A glutamate on one strand of the target offers hydrogen bonds to both the backbone and a side chain of the starting nanobody's CDR2 loop, with hydrophobic residues and another glutamate close by. The target is the DnaA N-terminal domain-containing protein of Calidifontibacillus erzurumensis.

Target sequence: MEKTNAKKAGTCVLYSIQKGAIDSKELQQLWTKVQNHLENQLSKQSYETWVKPTELLEINHFKRETIIAVPNEFAQDWLQSRYTKIFKEALYNVTNCCFRVIFVERKEAES

Starting nanobody: EVQLVESGGGVVQPGGSLRLSCVASRISISELLMAWYRQTPGNQRDWLATILYSGRTSYADSVKGRFTVSRDNAKNTVYLQMNSLRPEDTALYYCRDLKYKYWGQGTLVTVSS

Structure prediction before any mutation:
Amino acid sequence: MEKTNAKKAGTCVLYSIQKGAIDSKELQQLWTKVQNHLENQLSKQSYETWVKPTELLEINHFKRETIIAVPNEFAQDWLQSRYTKIFKEALYNVTNCCFRVIFVERKEAES
Amino acid sequence: EVQLVESGGGVVQPGGSLRLSCVASRISISELLMAWYRQTPGNQRDWLATILYSGRTSYADSVKGRFTVSRDNAKNTVYLQMNSLRPEDTALYYCRDLKYKYWGQGTLVTVSS
């Protein structure tokens, strides 16, 4: 683990994306990469229960926060308490940026 | 510690318009994810609209095209502009912060002839 990697880790990939305005297709593509990373880390059942039904609604590089839609209040509570760290790590692996994760309940799918 | 206070409710005729306000204290609304809900007696609170950090908005089908959520960071306020009001829009209206899960106290809207 060289200091060179730490310098590149300080350069958030999403700075350029955020400055260029990220659209919903780019958000979905980014989220697919995050979900694929988590799929490789979890059992099939855990992935399908807790990760597969999630959607990235917004990523805010100024606040270093991601807003993740989940299907119901039980999922929101469970993910907040049990999965915050693993989602943060997946986001870091994909974006090279540290983000806080915010889970919000959405009862309707958003296109 | 965070407080959300709704205002702007009142009595309005069908087809009329009303603008609700939600003022936050002890935190900047730029740090919050704000949504509007409404409730009739004996029922659960129904989600109406959400405004995200970017200004992206989403709406329940029952109000889409009639209601608009917006925010004014300088006044620390989120608004719900309600147009083409119907008697079925009569309810207690709440703002909510989705990030910390705070609720306001509600403001009553009555739509009647």

Every structure and outcome here is computed, and none is measured. Residues are numbered sequentially along each chain, not by antibody convention. Each candidate is made from, and compared with, the best design so far, called the template.

## Candidate 1: R96→K

The predicted outcome for R96→K is a gain in binding. In CDR3, the arginine has no steady partner, whereas the lysine forms a salt bridge with target E108 as the pose shifts. Both are positive, so the difference probably lies in lysine's slimmer shape. K96 enters the template.

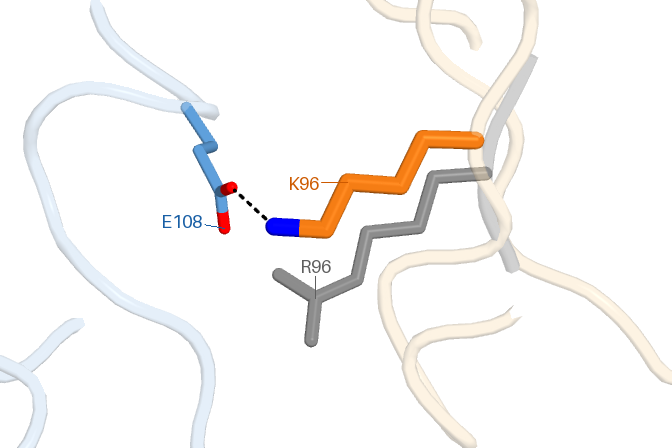
R96→K beside target E108, with the old side chain gray, the new one orange and the target residue blue. Each close-up shows one of several predicted models, with close polar atoms joined by dashes; the discussion ignores those that don't recur across predictions.

## Candidate 2: S58→G + K96→R

With S58→G + K96→R, the binder is predicted to be weaker than the template. The changes remove a CDR2 serine that hydrogen-bonds to the backbone of target E110 and the lysine that pairs with target E108. No reliable pose emerges, and either change could be responsible.

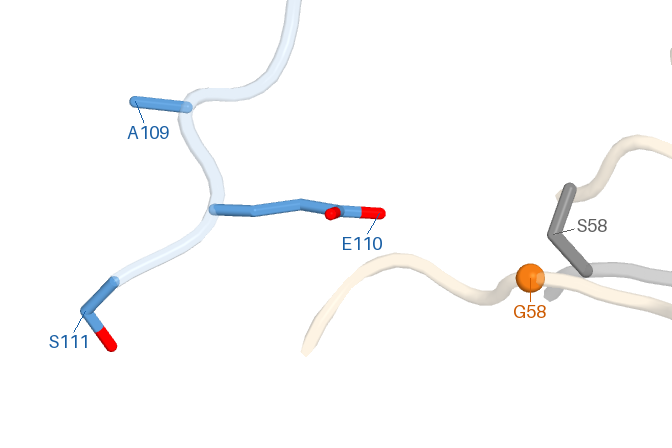
S58→G near target A109, E110 and S111.

## Candidate 3: L52→H + R56→L

For L52→H + R56→L, computed binding is sharply down. In the template's CDR2, L52 rests against target E58, and R56 only grazes target L57. Polar histidine may suit this partly hydrophobic surface poorly, but the candidate's placement is uncertain and it also loses a positive charge.

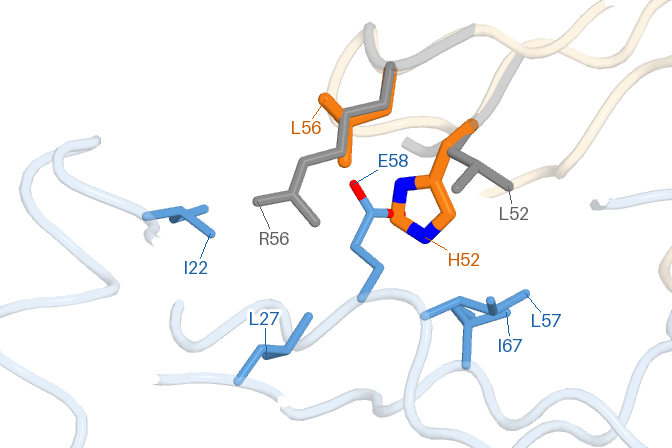
L52→H + R56→L laid onto the template's pose, with target I22, L27, L57, E58 and I67.

## Candidate 4: Y53→R

The Y53→R form is expected to grip the target far less tightly. This CDR2 tyrosine lies against target K63 and I67, hydrogen-bonds to target E65, and bonds through its backbone to target E58. Arginine yields no trustworthy pose. It probably cannot replace the ring's packing, and the target lysine may repel it.

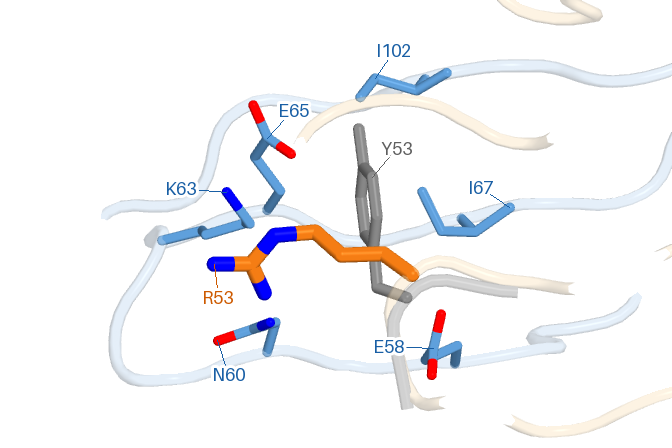
Y53→R laid onto the template's pose, among target residues including E58, K63, E65 and I67.

## Candidate 5: R56→I + K99→V

The prediction places R56→I + K99→V far below the template. Binder R56 makes little contact, but K99 in CDR3 forms a salt bridge with target E65 and leans on target I102. Valine has neither that charge nor that reach, a plausible cause, although the changes come together and the pose is unresolved.

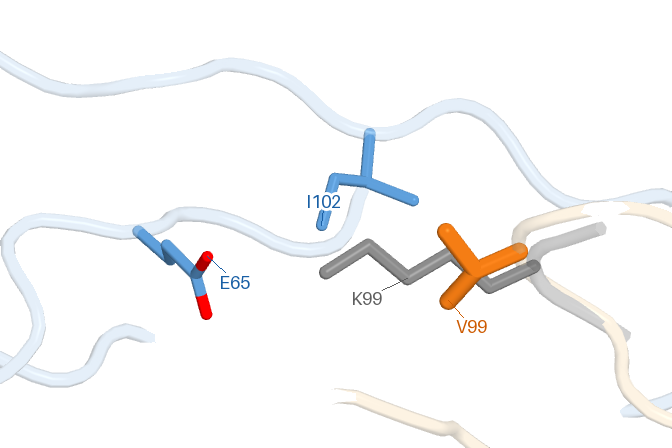
K99→V beside target E65 and I102.

## Candidate 6: T50→S + S58→G

T50→S + S58→G is modelled as affinity-enhancing. In CDR2, serine keeps threonine's hydrogen bond to the backbone of target E108, while glycine gives up the bond to the backbone of target E110. The contacts do not explain the gain, though smaller residues may leave more room for the target's C-terminal tail. Both changes are carried forward.

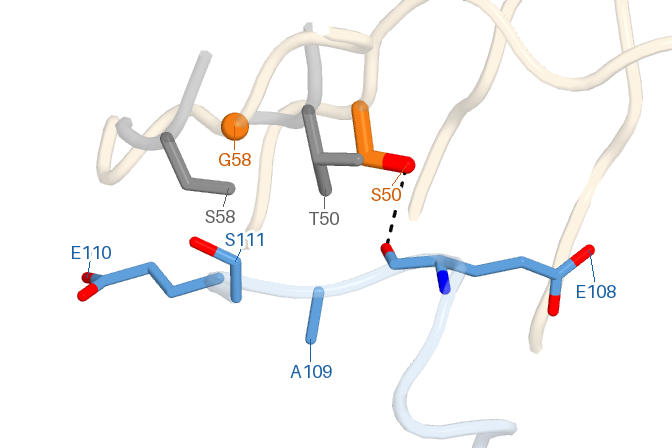
T50→S + S58→G along target E108, A109, E110 and S111.

## Candidate 7: L52→F + Y59→N

Against the template, L52→F + Y59→N brings a large predicted gain. Where leucine meets only target E58, phenylalanine also covers target L57, I67 and A109, a good match for a broad nonpolar ring. Binder Y59 has no lasting contact, but N59 pairs backbone to backbone with target E110.

Elsewhere, binder W47 settles against target E110, and binder K101 gains a salt bridge with target E73. Neither change can take sole credit, and both join the template.

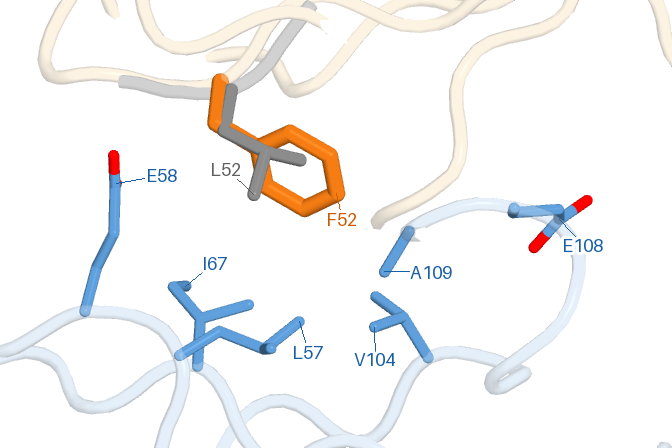
L52→F among target L57, E58, I67, V104, E108 and A109.

## Candidate 8: S50→N + S54→I

S50→N + S54→I gives a much weaker predicted binder. N50 loses serine's bond to the backbone of target E108. In the same loop, I54 keeps its backbone bond to target E58 but trades the side-chain hydrogen bond for packing. Binder Y53 and N59 lose their backbone bonds and K101 its bridge to target E73, suggesting that the added bulk unsettles the wider interface.

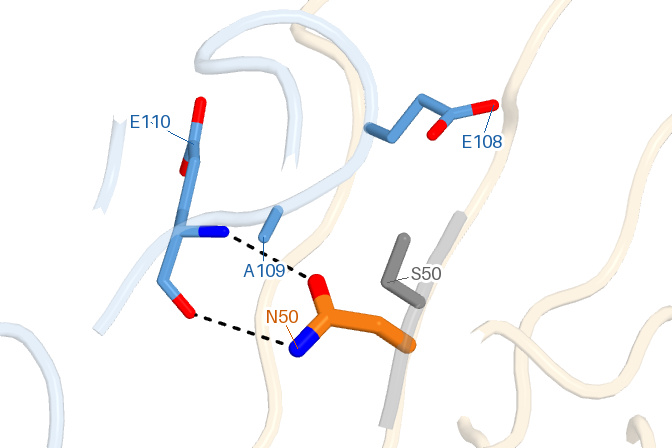
S50→N near target E108, A109 and E110.

## Candidate 9: F52→W

The call for F52→W is that predicted binding is down. Tryptophan still touches target I67 and A109 but leaves L57 and E58, and binder Y53 and S54 lose their hydrogen bonds to target E58. The larger ring seems to push CDR2 off the strand, and a new bond from binder K101 to the backbone of target F103 does not compensate.

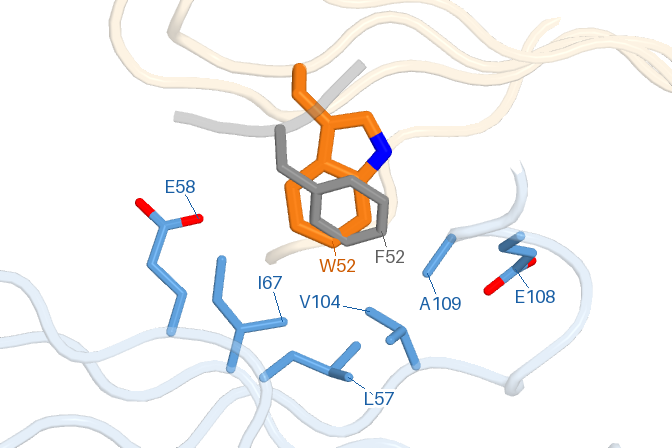
F52→W among target L57, E58, I67, V104, E108 and A109.

## Candidate 10: T57→L + K99→V

The T57→L + K99→V form is modelled as holding the target far less tightly. Binder position 57 only brushes target S111 with either residue. V99 loses the salt bridge to target E65 and scarcely reaches target I102, which binder Y53 now contacts. Binder E31 also loses its bridge to target K63. Valine is the likelier cause, though it is not tested alone.

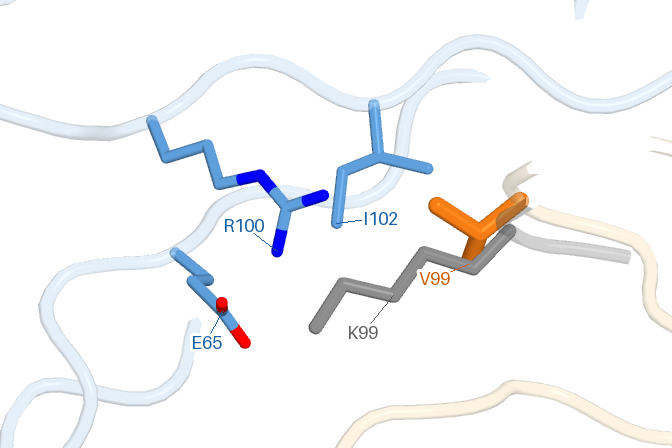
K99→V near target E65, R100 and I102.

## Candidate 11: S50→T

In predicted binding, S50→T falls far below the template. Both residues bond to the backbone of target E108, yet binder K101 loses its bridge to target E73. This single change shows that serine matters in this template, perhaps because threonine's extra methyl group alters how the binder sits.

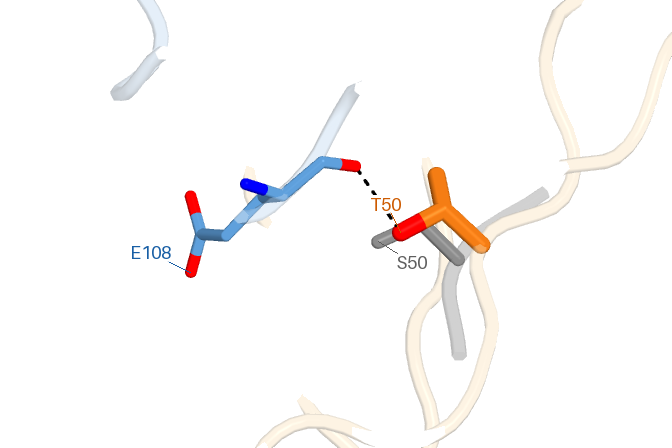
S50→T beside target E108.

## Candidate 12: S50→R + F52→R

S50→R + F52→R is computed to be strongly affinity-reducing. Long, charged side chains replace the serine bonded to target E108 and the ring covering target L57, E58, I67 and A109, and no dependable pose results. Charge complementarity apparently cannot make up for poor fit here.

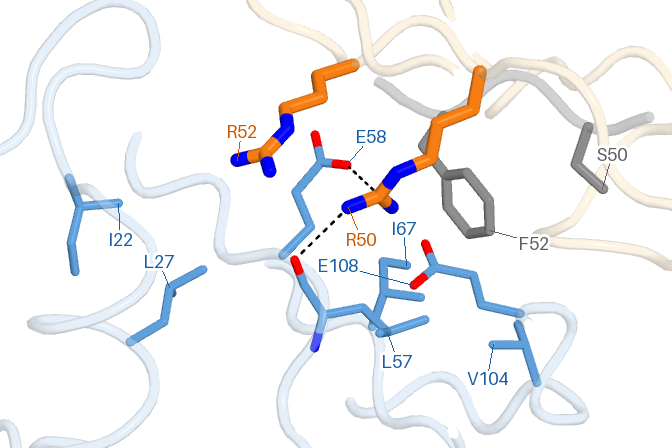
S50→R + F52→R with target residues including L57, E58, I67 and E108.

## Candidate 13: S28→A

The predicted outcome for S28→A is a wash. Neither residue at this CDR1 position keeps contact with the target, so the hydroxyl appears dispensable. The template retains serine.

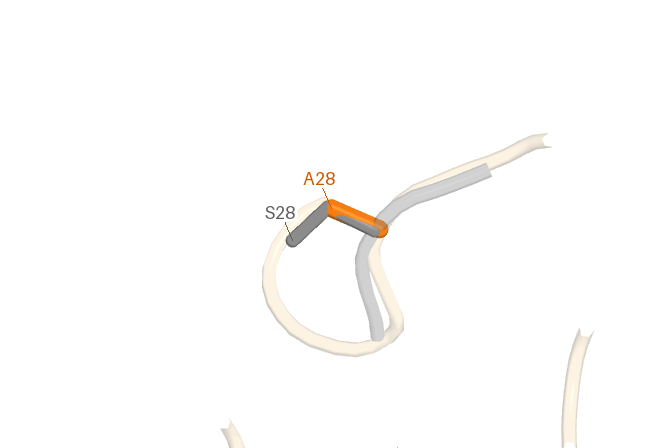
S28→A, with no target residue close enough to be drawn.

## Candidate 14: Y53→I + G58→I

With Y53→I + G58→I, the expected result is a far weaker binder. I53 lacks the ring that lies against target K63, E65 and I67, and the hydroxyl available to E65. I58 adds bulk where glycine skims target E110 and S111. Either could hurt, and the pose is too uncertain to say more.

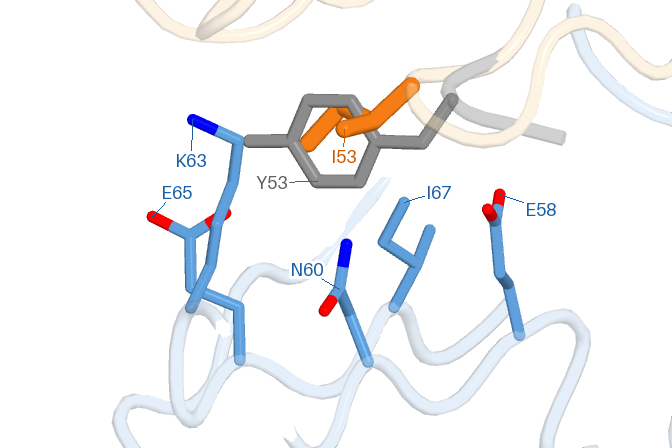
Y53→I among target E58, N60, K63, E65 and I67.

## Candidate 15: S30→N

For S30→N, predicted binding is about flat. Both residues hydrogen-bond to target K63 through the CDR1 backbone, which probably explains why the side chain matters little. S30 stays in the template.

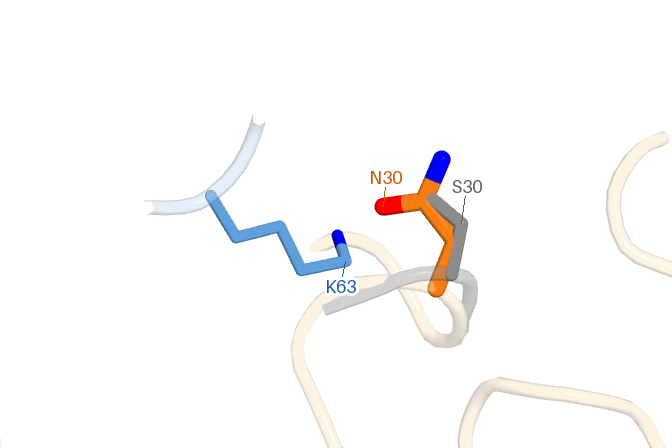
S30→N beside target K63.

## Candidate 16: S50→T + K96→R

The S50→T + K96→R form has a much looser predicted grip. T50 keeps its bond to the backbone of target E108, but R96 hardly touches that residue, losing lysine's salt bridge. Binder K101 again parts from target E73. Threonine alone produces a large loss, so arginine's share is unclear.

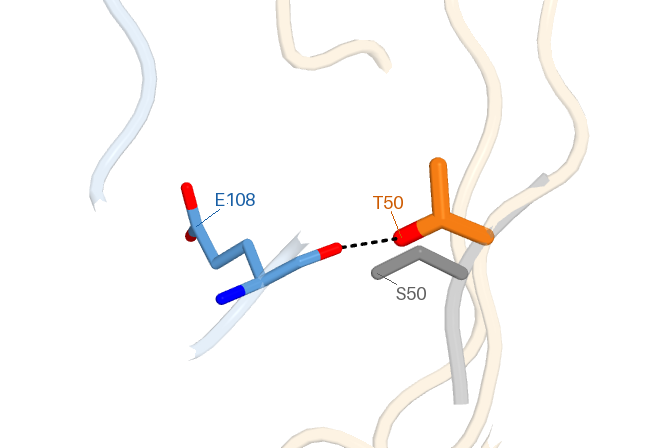
S50→T next to target E108.

## Candidate 17: L33→M + G58→K

Computation puts L33→M + G58→K far below the template. L33 in CDR1 rests on target I67, and binder G58 lies lightly against the target's tail. Methionine may disturb the packing, or lysine may crowd the tail, but there is no credible pose to tell these apart.

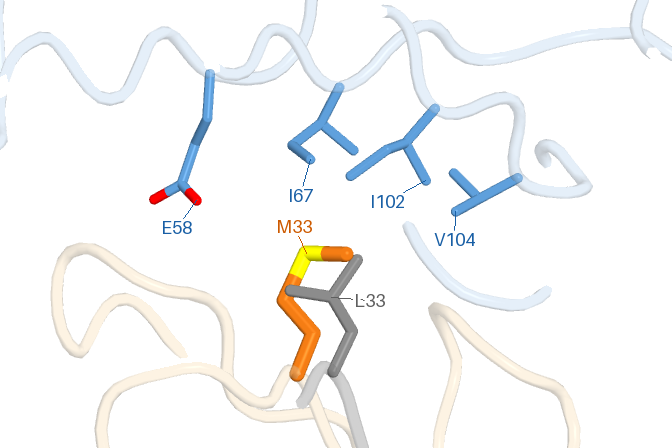
L33→M near target E58, I67, I102 and V104.

## Candidate 18: G58→M

G58→M is predicted to reduce affinity greatly. Glycine only skims target E110 and S111, whereas methionine presses on target A109, and binder R56 gains a bond to the backbone of target L57. However, binder N59 loses its backbone pairing with target E110. Bulk at position 58 probably displaces the tail, which would also fit the isoleucine and lysine candidates.

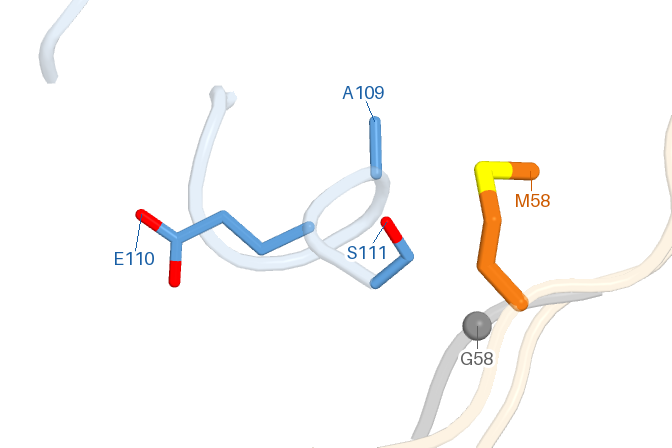
G58→M near target A109, E110 and S111.

## The resulting design

The best design is candidate 7, which carries T50→S + L52→F + S58→G + Y59→N + R96→K. Its predicted binding is far better than the starting nanobody's, and its interface is modelled with moderate confidence.

Final sequence: EVQLVESGGGVVQPGGSLRLSCVASRISISELLMAWYRQTPGNQRDWLASIFYSGRTGNADSVKGRFTVSRDNAKNTVYLQMNSLRPEDTALYYCKDLKYKYWGQGTLVTVSS

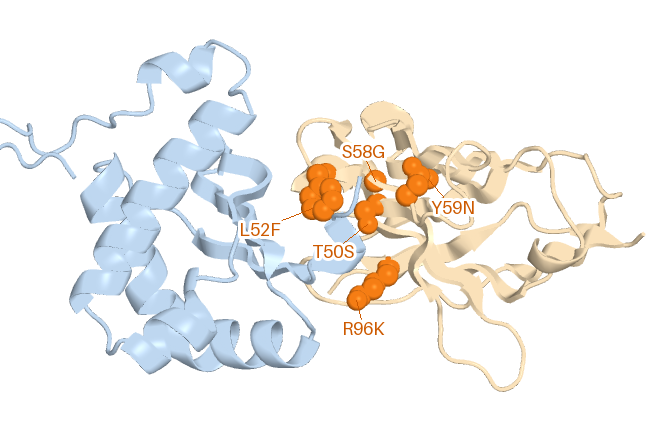
The final complex, with the target pale blue, the binder pale orange and the side chains that differ from the start as orange spheres.

## What this target wants

The predictions favor an aromatic pair in CDR2. Binder F52 spans the patch around target L57 and I67, where tryptophan does less well. Binder Y53 combines packing with a hydrogen bond to target E65 and, with S54, fastens the loop to target E58.

Along the target's tail, they favor small residues: serine at binder position 50 and glycine at 58, with the N59 backbone paired to target E110. Around this core, they favor lysines that reach acidic partners, with binder K96 meeting target E108, binder K99 meeting target E65, and binder K101 meeting target E73 and D77.

Binder positions 28 and 30 tolerate the modest changes tried. The predictions argue against bulk at 50 or 58, loss of the ring at 52 or 53, arginine at 96 and, on evidence from paired changes only, valine at 99. Although the site is acidic, positive charge appears to help only where the side chain also fits.